Target, the phosphohistidine phosphatase SixA from an unclassified Colwellia: MRIFVMRHGQAQAMAPSDKGRELTAVGQGEAEIMAKKLVHQKEHFDAIFVSPYVRAQQTAKIVKNILATTTTLTTLEFITPEDSAQQMHNYIDVTFIDNAQANVLIVSHMPLVCYLVEEFTCGQHAPLFETASIAVIDYDISTAKGRLVSHTTPNSL

Starting binder, a nanobody (VHH): QVQLVESGGGLVQAGGSLRLSCAASGNIHEILGMGWYRQTPGSQRELVATIAAVNNEFAGNTNYVDSVKGRFTISGDNAKNTVYLQMSSLKPEDTAVYYCNLYTLDTEYDRVYLYWGQGTQVTVSS

The predicted pose of the binder on its target:
Amino acid sequence: MRIFVMRHGQAQAMAPSDKGRELTAVGQGEAEIMAKKLVHQKEHFDAIFVSPYVRAQQTAKIVKNILATTTTLTTLEFITPEDSAQQMHNYIDVTFIDNAQANVLIVSHMPLVCYLVEEFTCGQHAPLFETASIAVIDYDISTAKGRLVSHTTPNSL
Amino acid sequence: QVQLVESGGGLVQAGGSLRLSCAASGNIHEILGMGWYRQTPGSQRELVATIAAVNNEFAGNTNYVDSVKGRFTISGDNAKNTVYLQMSSLKPEDTAVYYCNLYTLDTEYDRVYLYWGQGTQVTVSS
């Protein structure tokens, strides 16, 4: 299966709560750039998982709308900035054991997105994410091993 | 509103057996699956076993970490909202606090929740 790990776009520095911080205009543009790259690559997702935080929800919504997909956004309460990457790894294994060719998008936060790449690549990669960056992992659920395919930023062509 | 209660831990001799139980209660939406994890002091929680739910029944696929394959069996009782871990051929290395977890889906809002129990101590003496 292929796992796309995406950090939310740039968000406001201040809001009444951290969970409620919204994307800036820059962050919206970053998400649009990355979604257009996914369209150009003809990517399709069988599932889109997103953090409950507003900035992640907004990022995922932009991606969904530009992809023009009917795939629902599923909110996972356990992919917030401070959550364990192991919880998401186990959720993937339980959910996709019978659909090992699925493509999935995960929209989350630093530092968790770094640890997700590390978790799925057996400790081989732990990249820092710029806002709206996407890491792609070719994950074999039968062996629980993954390979980092690419790590793309809004500023890269 | 969801509570998980582990039971069945204790002290056992190496080569012995224990059965852990995890009972879920409260306002439980659609169950996606349950799992057992263990933790030793100074370490992160590690997966032990998982069971997937199909139509709120524990009849889905099971998964085990390699170190427990052939010794541990995860199973469920849908009528009791309870998951079991049958542990046999226990080793001193199995000594840990065992936690259960529960994934639920709120289909009204397409939202997945994760709940944890408080843990039960398993101690395996040589």

The site on SixA combined a strand (T74 to L76), the adjoining loop residues E77 and F78, and a helical surface bearing Q87, N90, Y91 and V94. The nanobody's CDR3 ran alongside the strand, with D110 and V112 pairing backbone to backbone with the target. Its Y103 and L114 reached between the loop and the helical surface, where framework residues such as Y37 and W116 also rested.

All structures and binding effects described here were predicted by computation, and none is an experimental finding. Residues are numbered sequentially along each chain, without an antibody numbering scheme. Each candidate was built on and compared with the best design so far, called the reference.

The first candidate carried Y113F, which removed the hydroxyl from a CDR3 tyrosine lying against target E77. Following this mutation, the complex showed essentially unchanged predicted binding. The phenylalanine still rested on E77, suggesting that the hydroxyl contributed little. The starting design remained the reference.

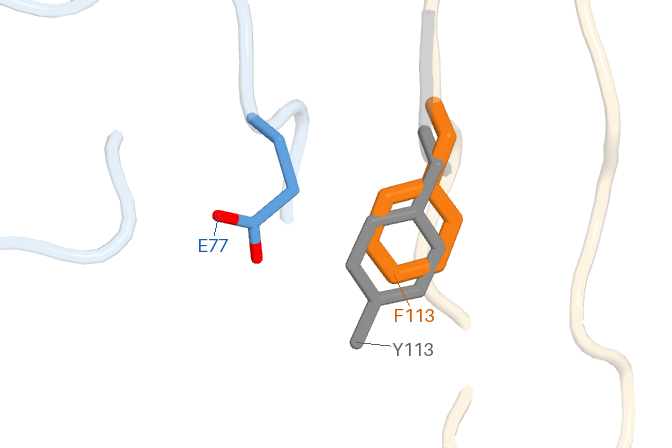
Y113F beside target E77, with the old side chain in gray, the new one in orange and the target in blue. In every panel, a dashed line is a polar contact in that particular model; only those that persist from model to model count as bonds in the text.

Y103D replaced a CDR3 tyrosine that packed against target F78 and Y91 and hydrogen-bonded to the backbone of Q87. I'd call it a heavy loser for predicted binding. The candidate could not be placed reliably on the target, so its contacts were unknown. Trading a large ring for a short, charged side chain probably removed important packing from this aromatic patch.

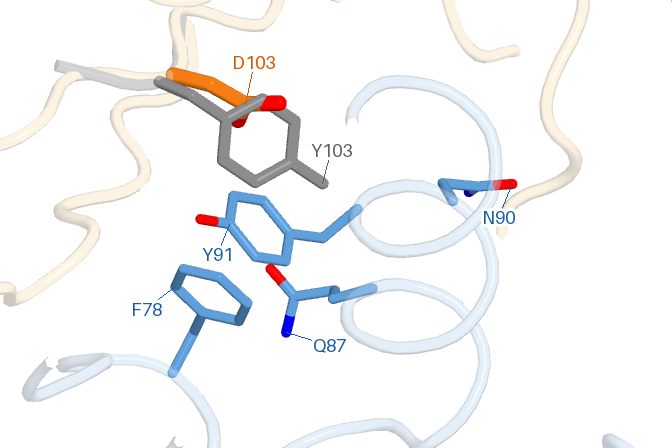
Y103D overlaid on the reference pose, with target F78, Q87, N90 and Y91.

V54T put a polar side chain of similar size at a CDR2 position with no consistent target contact. In this binder, the mutation boosted predicted binding, and the candidate became the reference. The threonine made no lasting contact either, and binder L47 lost its packing against target N90, so the contacts did not explain the gain.

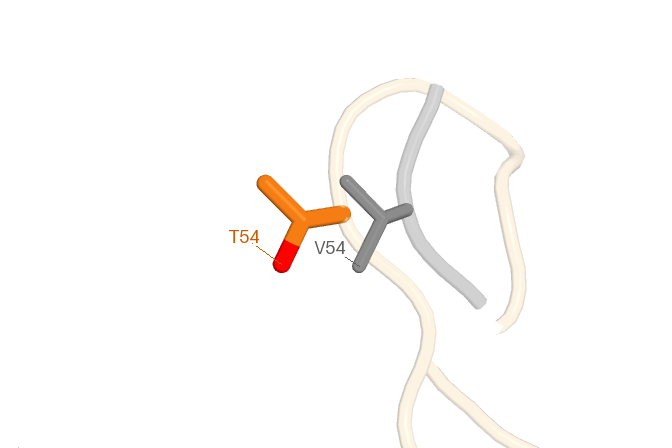
V54T, with no target residue near enough to be drawn.

R111F changed a CDR3 arginine that lay against target T75 and formed a salt bridge with E77. With this mutation, the modelled complex showed impaired binding. The ring packed against target P52, T75 and E77, but it could not pair with a negative charge, which was the likely cost. Contacts also shifted elsewhere, with binder L114 gaining a hydrogen bond while those from Y37 and Y103 disappeared.

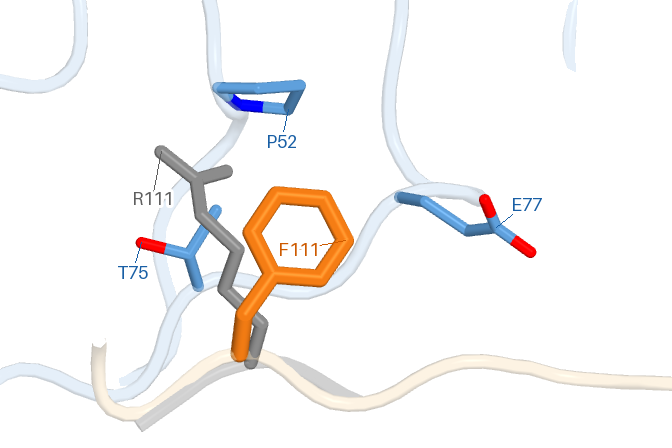
R111F with target P52, T75 and E77.

V112D introduced a charge at a CDR3 valine whose backbone paired with target T75 and E77 and whose side chain nestled against L76, F78 and Y91. I'd count it a loser by a wide margin in the predictions. No dependable binding pose emerged. A carboxylate would presumably have had to shed water among those hydrophobic side chains, with little to compensate.

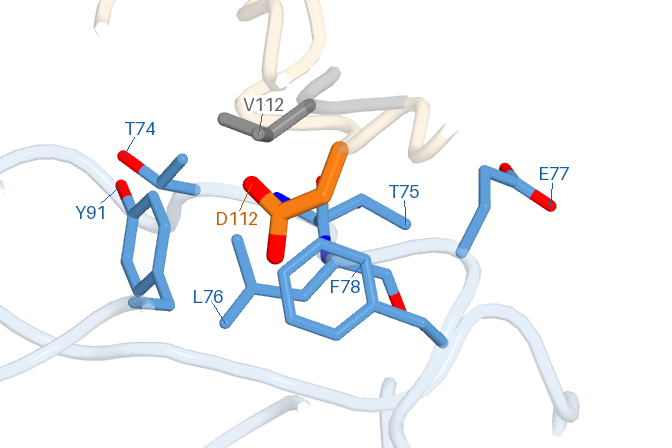
V112D overlaid on the reference pose, with target T74 through F78 and Y91.

L32Y enlarged a CDR1 leucine that only grazed target Y91 and V94. In this nanobody, it reduced computed binding. Yet the tyrosine packed against target Y91 and T95 and hydrogen-bonded to T95, while binder W116 gained packing against Q87. These contacts did not account for the loss, a reminder that a fuller-looking interface need not be a better one.

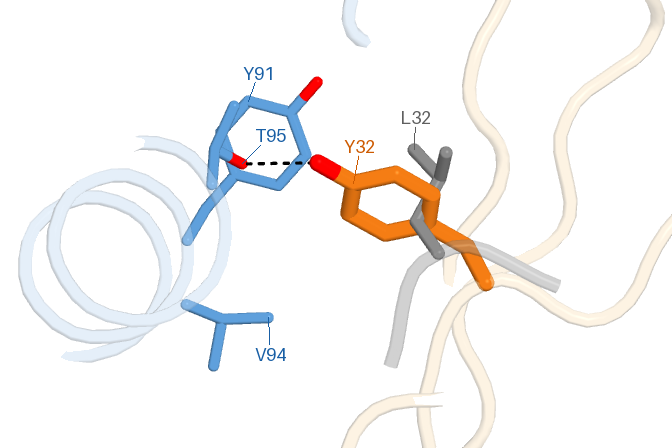
L32Y with target Y91, V94 and T95.

D110Q swapped a CDR3 aspartate, which engaged target T75 through backbone hydrogen bonding alone, for a longer, neutral residue. Following D110Q, the complex showed improved predicted binding, and the mutation joined V54T in the reference. The glutamine kept the backbone pairing, lay against target T72 and T74, and hydrogen-bonded to T74. Its extra reach probably let the side chain use the strand's polar surface, though removing the negative charge may also have helped.

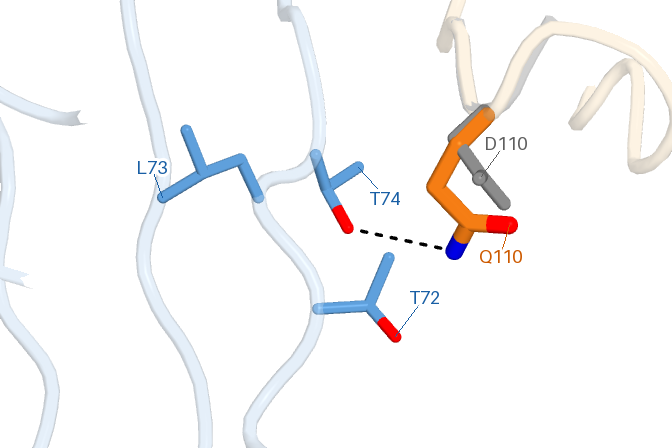
D110Q with target T72, L73 and T74.

R111I placed a branched hydrocarbon where the binder's arginine touched target T75 and paired with the charge of E77. I'd call this one a loser for modelled binding. The isoleucine packed against both residues, but the salt bridge was gone. Since no other contacts changed, the result pointed fairly directly to the value of the charge pair.

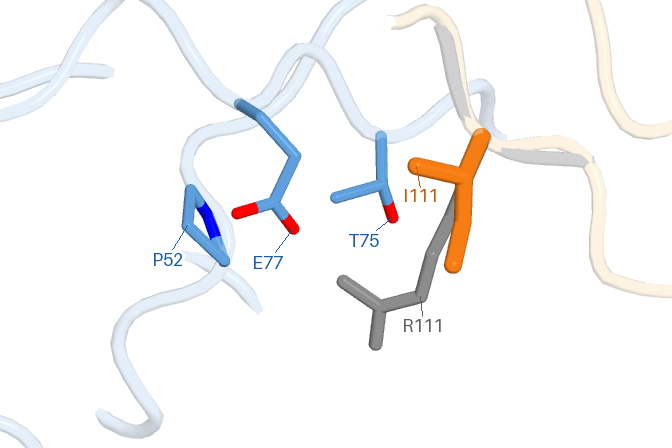
R111I with target P52, T75 and E77.

V112F kept a hydrophobic side chain at the binder valine that sat against target L76, F78 and Y91, but made it much larger. In this binder, it sharply reduced predicted binding. The model gave no trustworthy arrangement of the complex. Taken with V112D, this suggested a snug nonpolar space, where excess bulk could pry apart the neighbouring backbone hydrogen bonds.

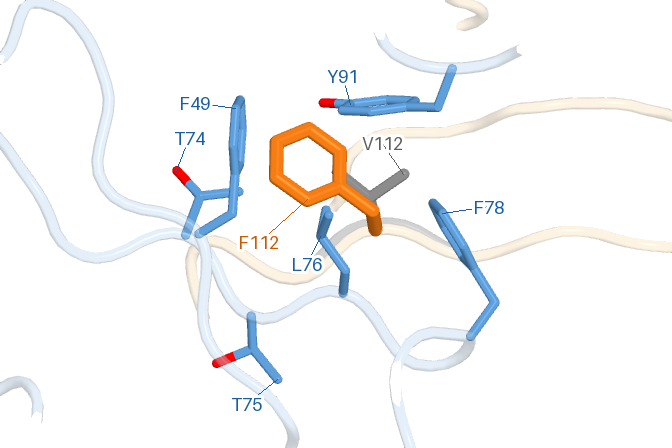
V112F overlaid on the reference pose, with target F49, T74, T75, L76, F78 and Y91.

G33M added a long, flexible side chain at a CDR1 glycine that just brushed target V94. After this mutation, the complex showed stronger computed binding, and G33M was carried forward with V54T and D110Q. The methionine settled against V94, and covering that hydrophobic spot plausibly supplied the gain. Other contacts moved too: binder Y103 gained a hydrogen bond to target Q87 as W116 lost its own, T50 left target V94, and N61 lost its bond to target D98.

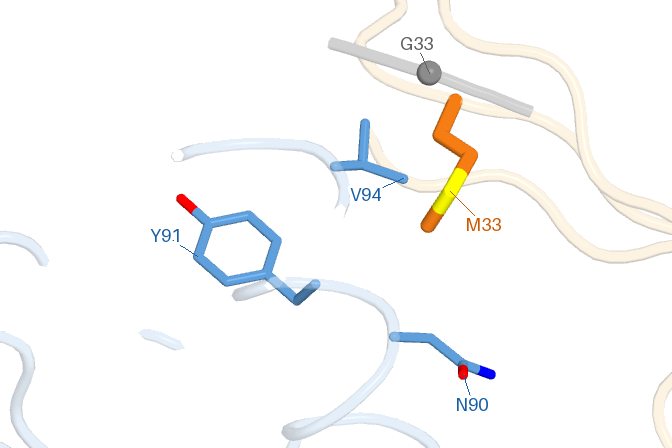
G33M with target N90, Y91 and V94.

N56G removed the side chain of a CDR2 asparagine that had no persistent contact with SixA. I'd call it neutral for predicted binding, and it was not kept. The glycine also stayed clear of the target, consistent with a position outside the interface. A hydrogen bond to target Q87 passed from binder Y103 back to W116 without evident consequence.

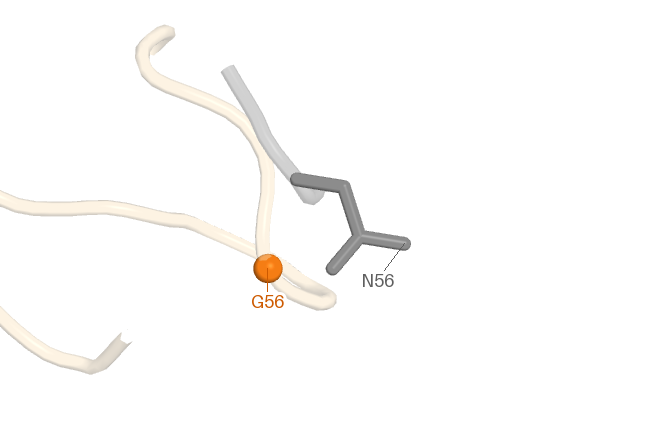
N56G, with no target residue close enough to show.

R111I was then tried on the reference that included G33M, where the arginine packed against target T75 and E77 and retained its salt bridge. In this background, it again reduced predicted binding. The isoleucine preserved the packing without the charge pair, and neighbouring binder Q110 lost its hold on target T74. The methionine in CDR1 had apparently not made the salt bridge dispensable.

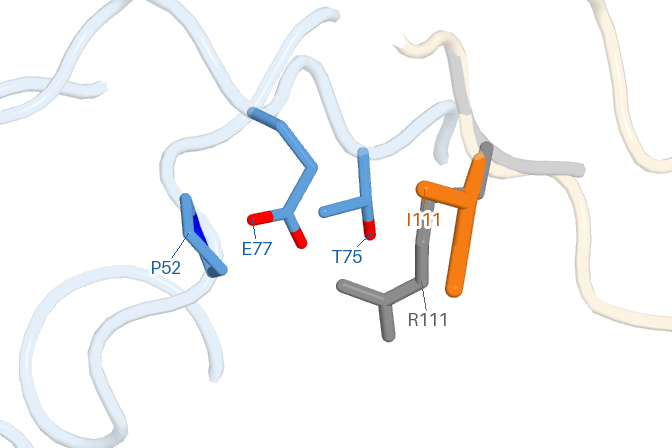
R111I beside target P52, T75 and E77.

Y109E put an acidic residue in place of a CDR3 tyrosine that made no regular contact with the target. Following Y109E, modelled binding was about the same, and the reference stood. The glutamate found no steady partner either, which probably explained why so large a chemical change was tolerated, even though binder Q110 lost its packing against target T72 and T74.

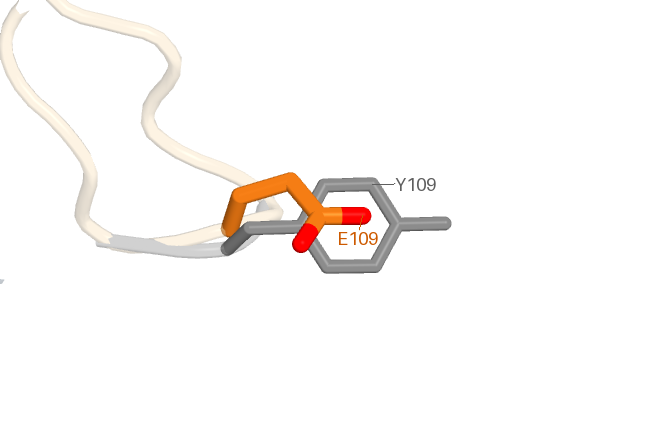
Y109E, with no target residue within drawing range.

Y113H offered a smaller, more polar ring at the binder position resting on target E77. I'd rate it neutral for computed binding, so the tyrosine stayed. Histidine maintained the contact, as phenylalanine had, suggesting that any of these flat rings could supply the surface needed there.

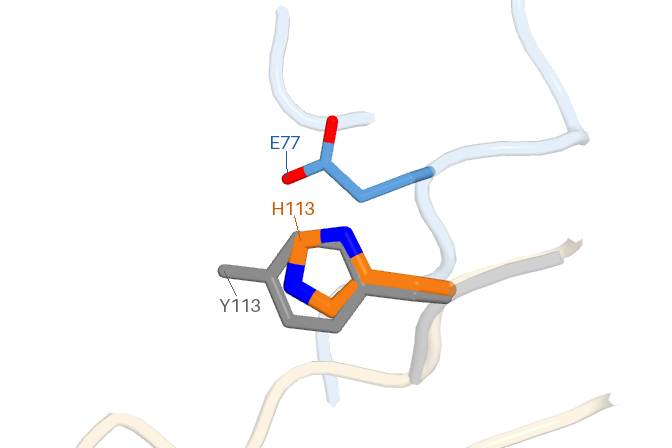
Y113H with target E77.

R111H exchanged the binder arginine, packed against target T75 and salt-bridged to E77, for a shorter residue that can also donate hydrogen bonds. In this binder, the mutation weakened predicted binding. The histidine touched T75 and hydrogen-bonded to E77. Because histidine is mostly uncharged near neutral pH, that bond was probably an incomplete substitute for the salt bridge.

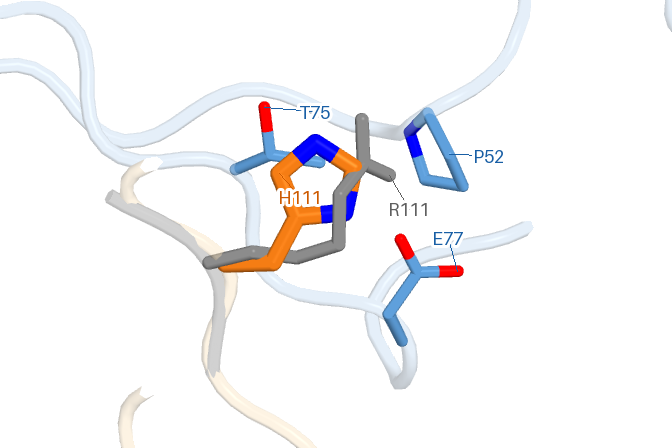
R111H with target P52, T75 and E77.

R111S cut the same arginine, with its contacts to target T75 and E77, down to a small polar residue. Following R111S, the complex showed severely impaired predicted binding. The serine scarcely reached either residue, and several binder contacts with target Q87 and N90 were lost, although others appeared. It likely fared so badly because it gave up both charge and packing, whereas phenylalanine, isoleucine and histidine had each retained some packing.

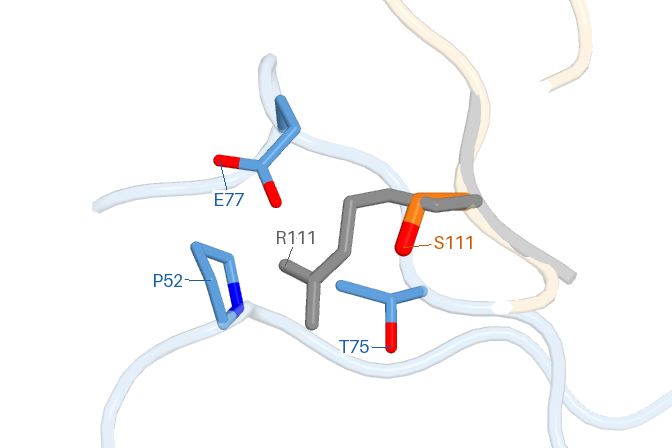
R111S with target P52, T75 and E77.

The best design overall was V54T+D110Q+G33M, which had a confidently modelled interface and was predicted to bind far better than the starting nanobody.

Its sequence: QVQLVESGGGLVQAGGSLRLSCAASGNIHEILMMGWYRQTPGSQRELVATIAATNNEFAGNTNYVDSVKGRFTISGDNAKNTVYLQMSSLKPEDTAVYYCNLYTLDTEYQRVYLYWGQGTQVTVSS

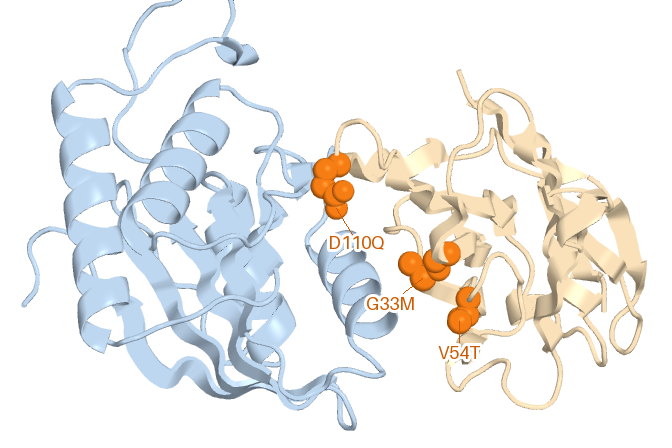
The whole final complex, with the target in pale blue, the binder in pale orange and the side chains of V54T+D110Q+G33M as orange spheres.

For this target, the predictions favored a CDR3 that paired its backbone with target T75 and E77 and carried well-matched side chains along that stretch. Binder position 110 did better with a neutral glutamine reaching target T72 and T74 than with aspartate. Position 111 did best with arginine, which combined packing with a positive charge for target E77. Position 112 suited a compact hydrophobic valine against target L76 and F78.

Toward the helical surface, the predictions favored tyrosine at binder position 103, against target F78 and Y91, and methionine at 33 to cover target V94. Binder Y37, N101, L114 and W116 completed the contacts around target Q87, though their importance was not tested. Threonine at binder position 54 was preferred for no visible structural reason, while 56, 109 and 113 tolerated the mutations tried.

The changes to avoid, by these predictions, were giving up the salt bridge at binder position 111, placing an acid or a bulky ring at 112, replacing the ring at 103 with aspartate, and enlarging L32 to tyrosine, despite the contacts that it added.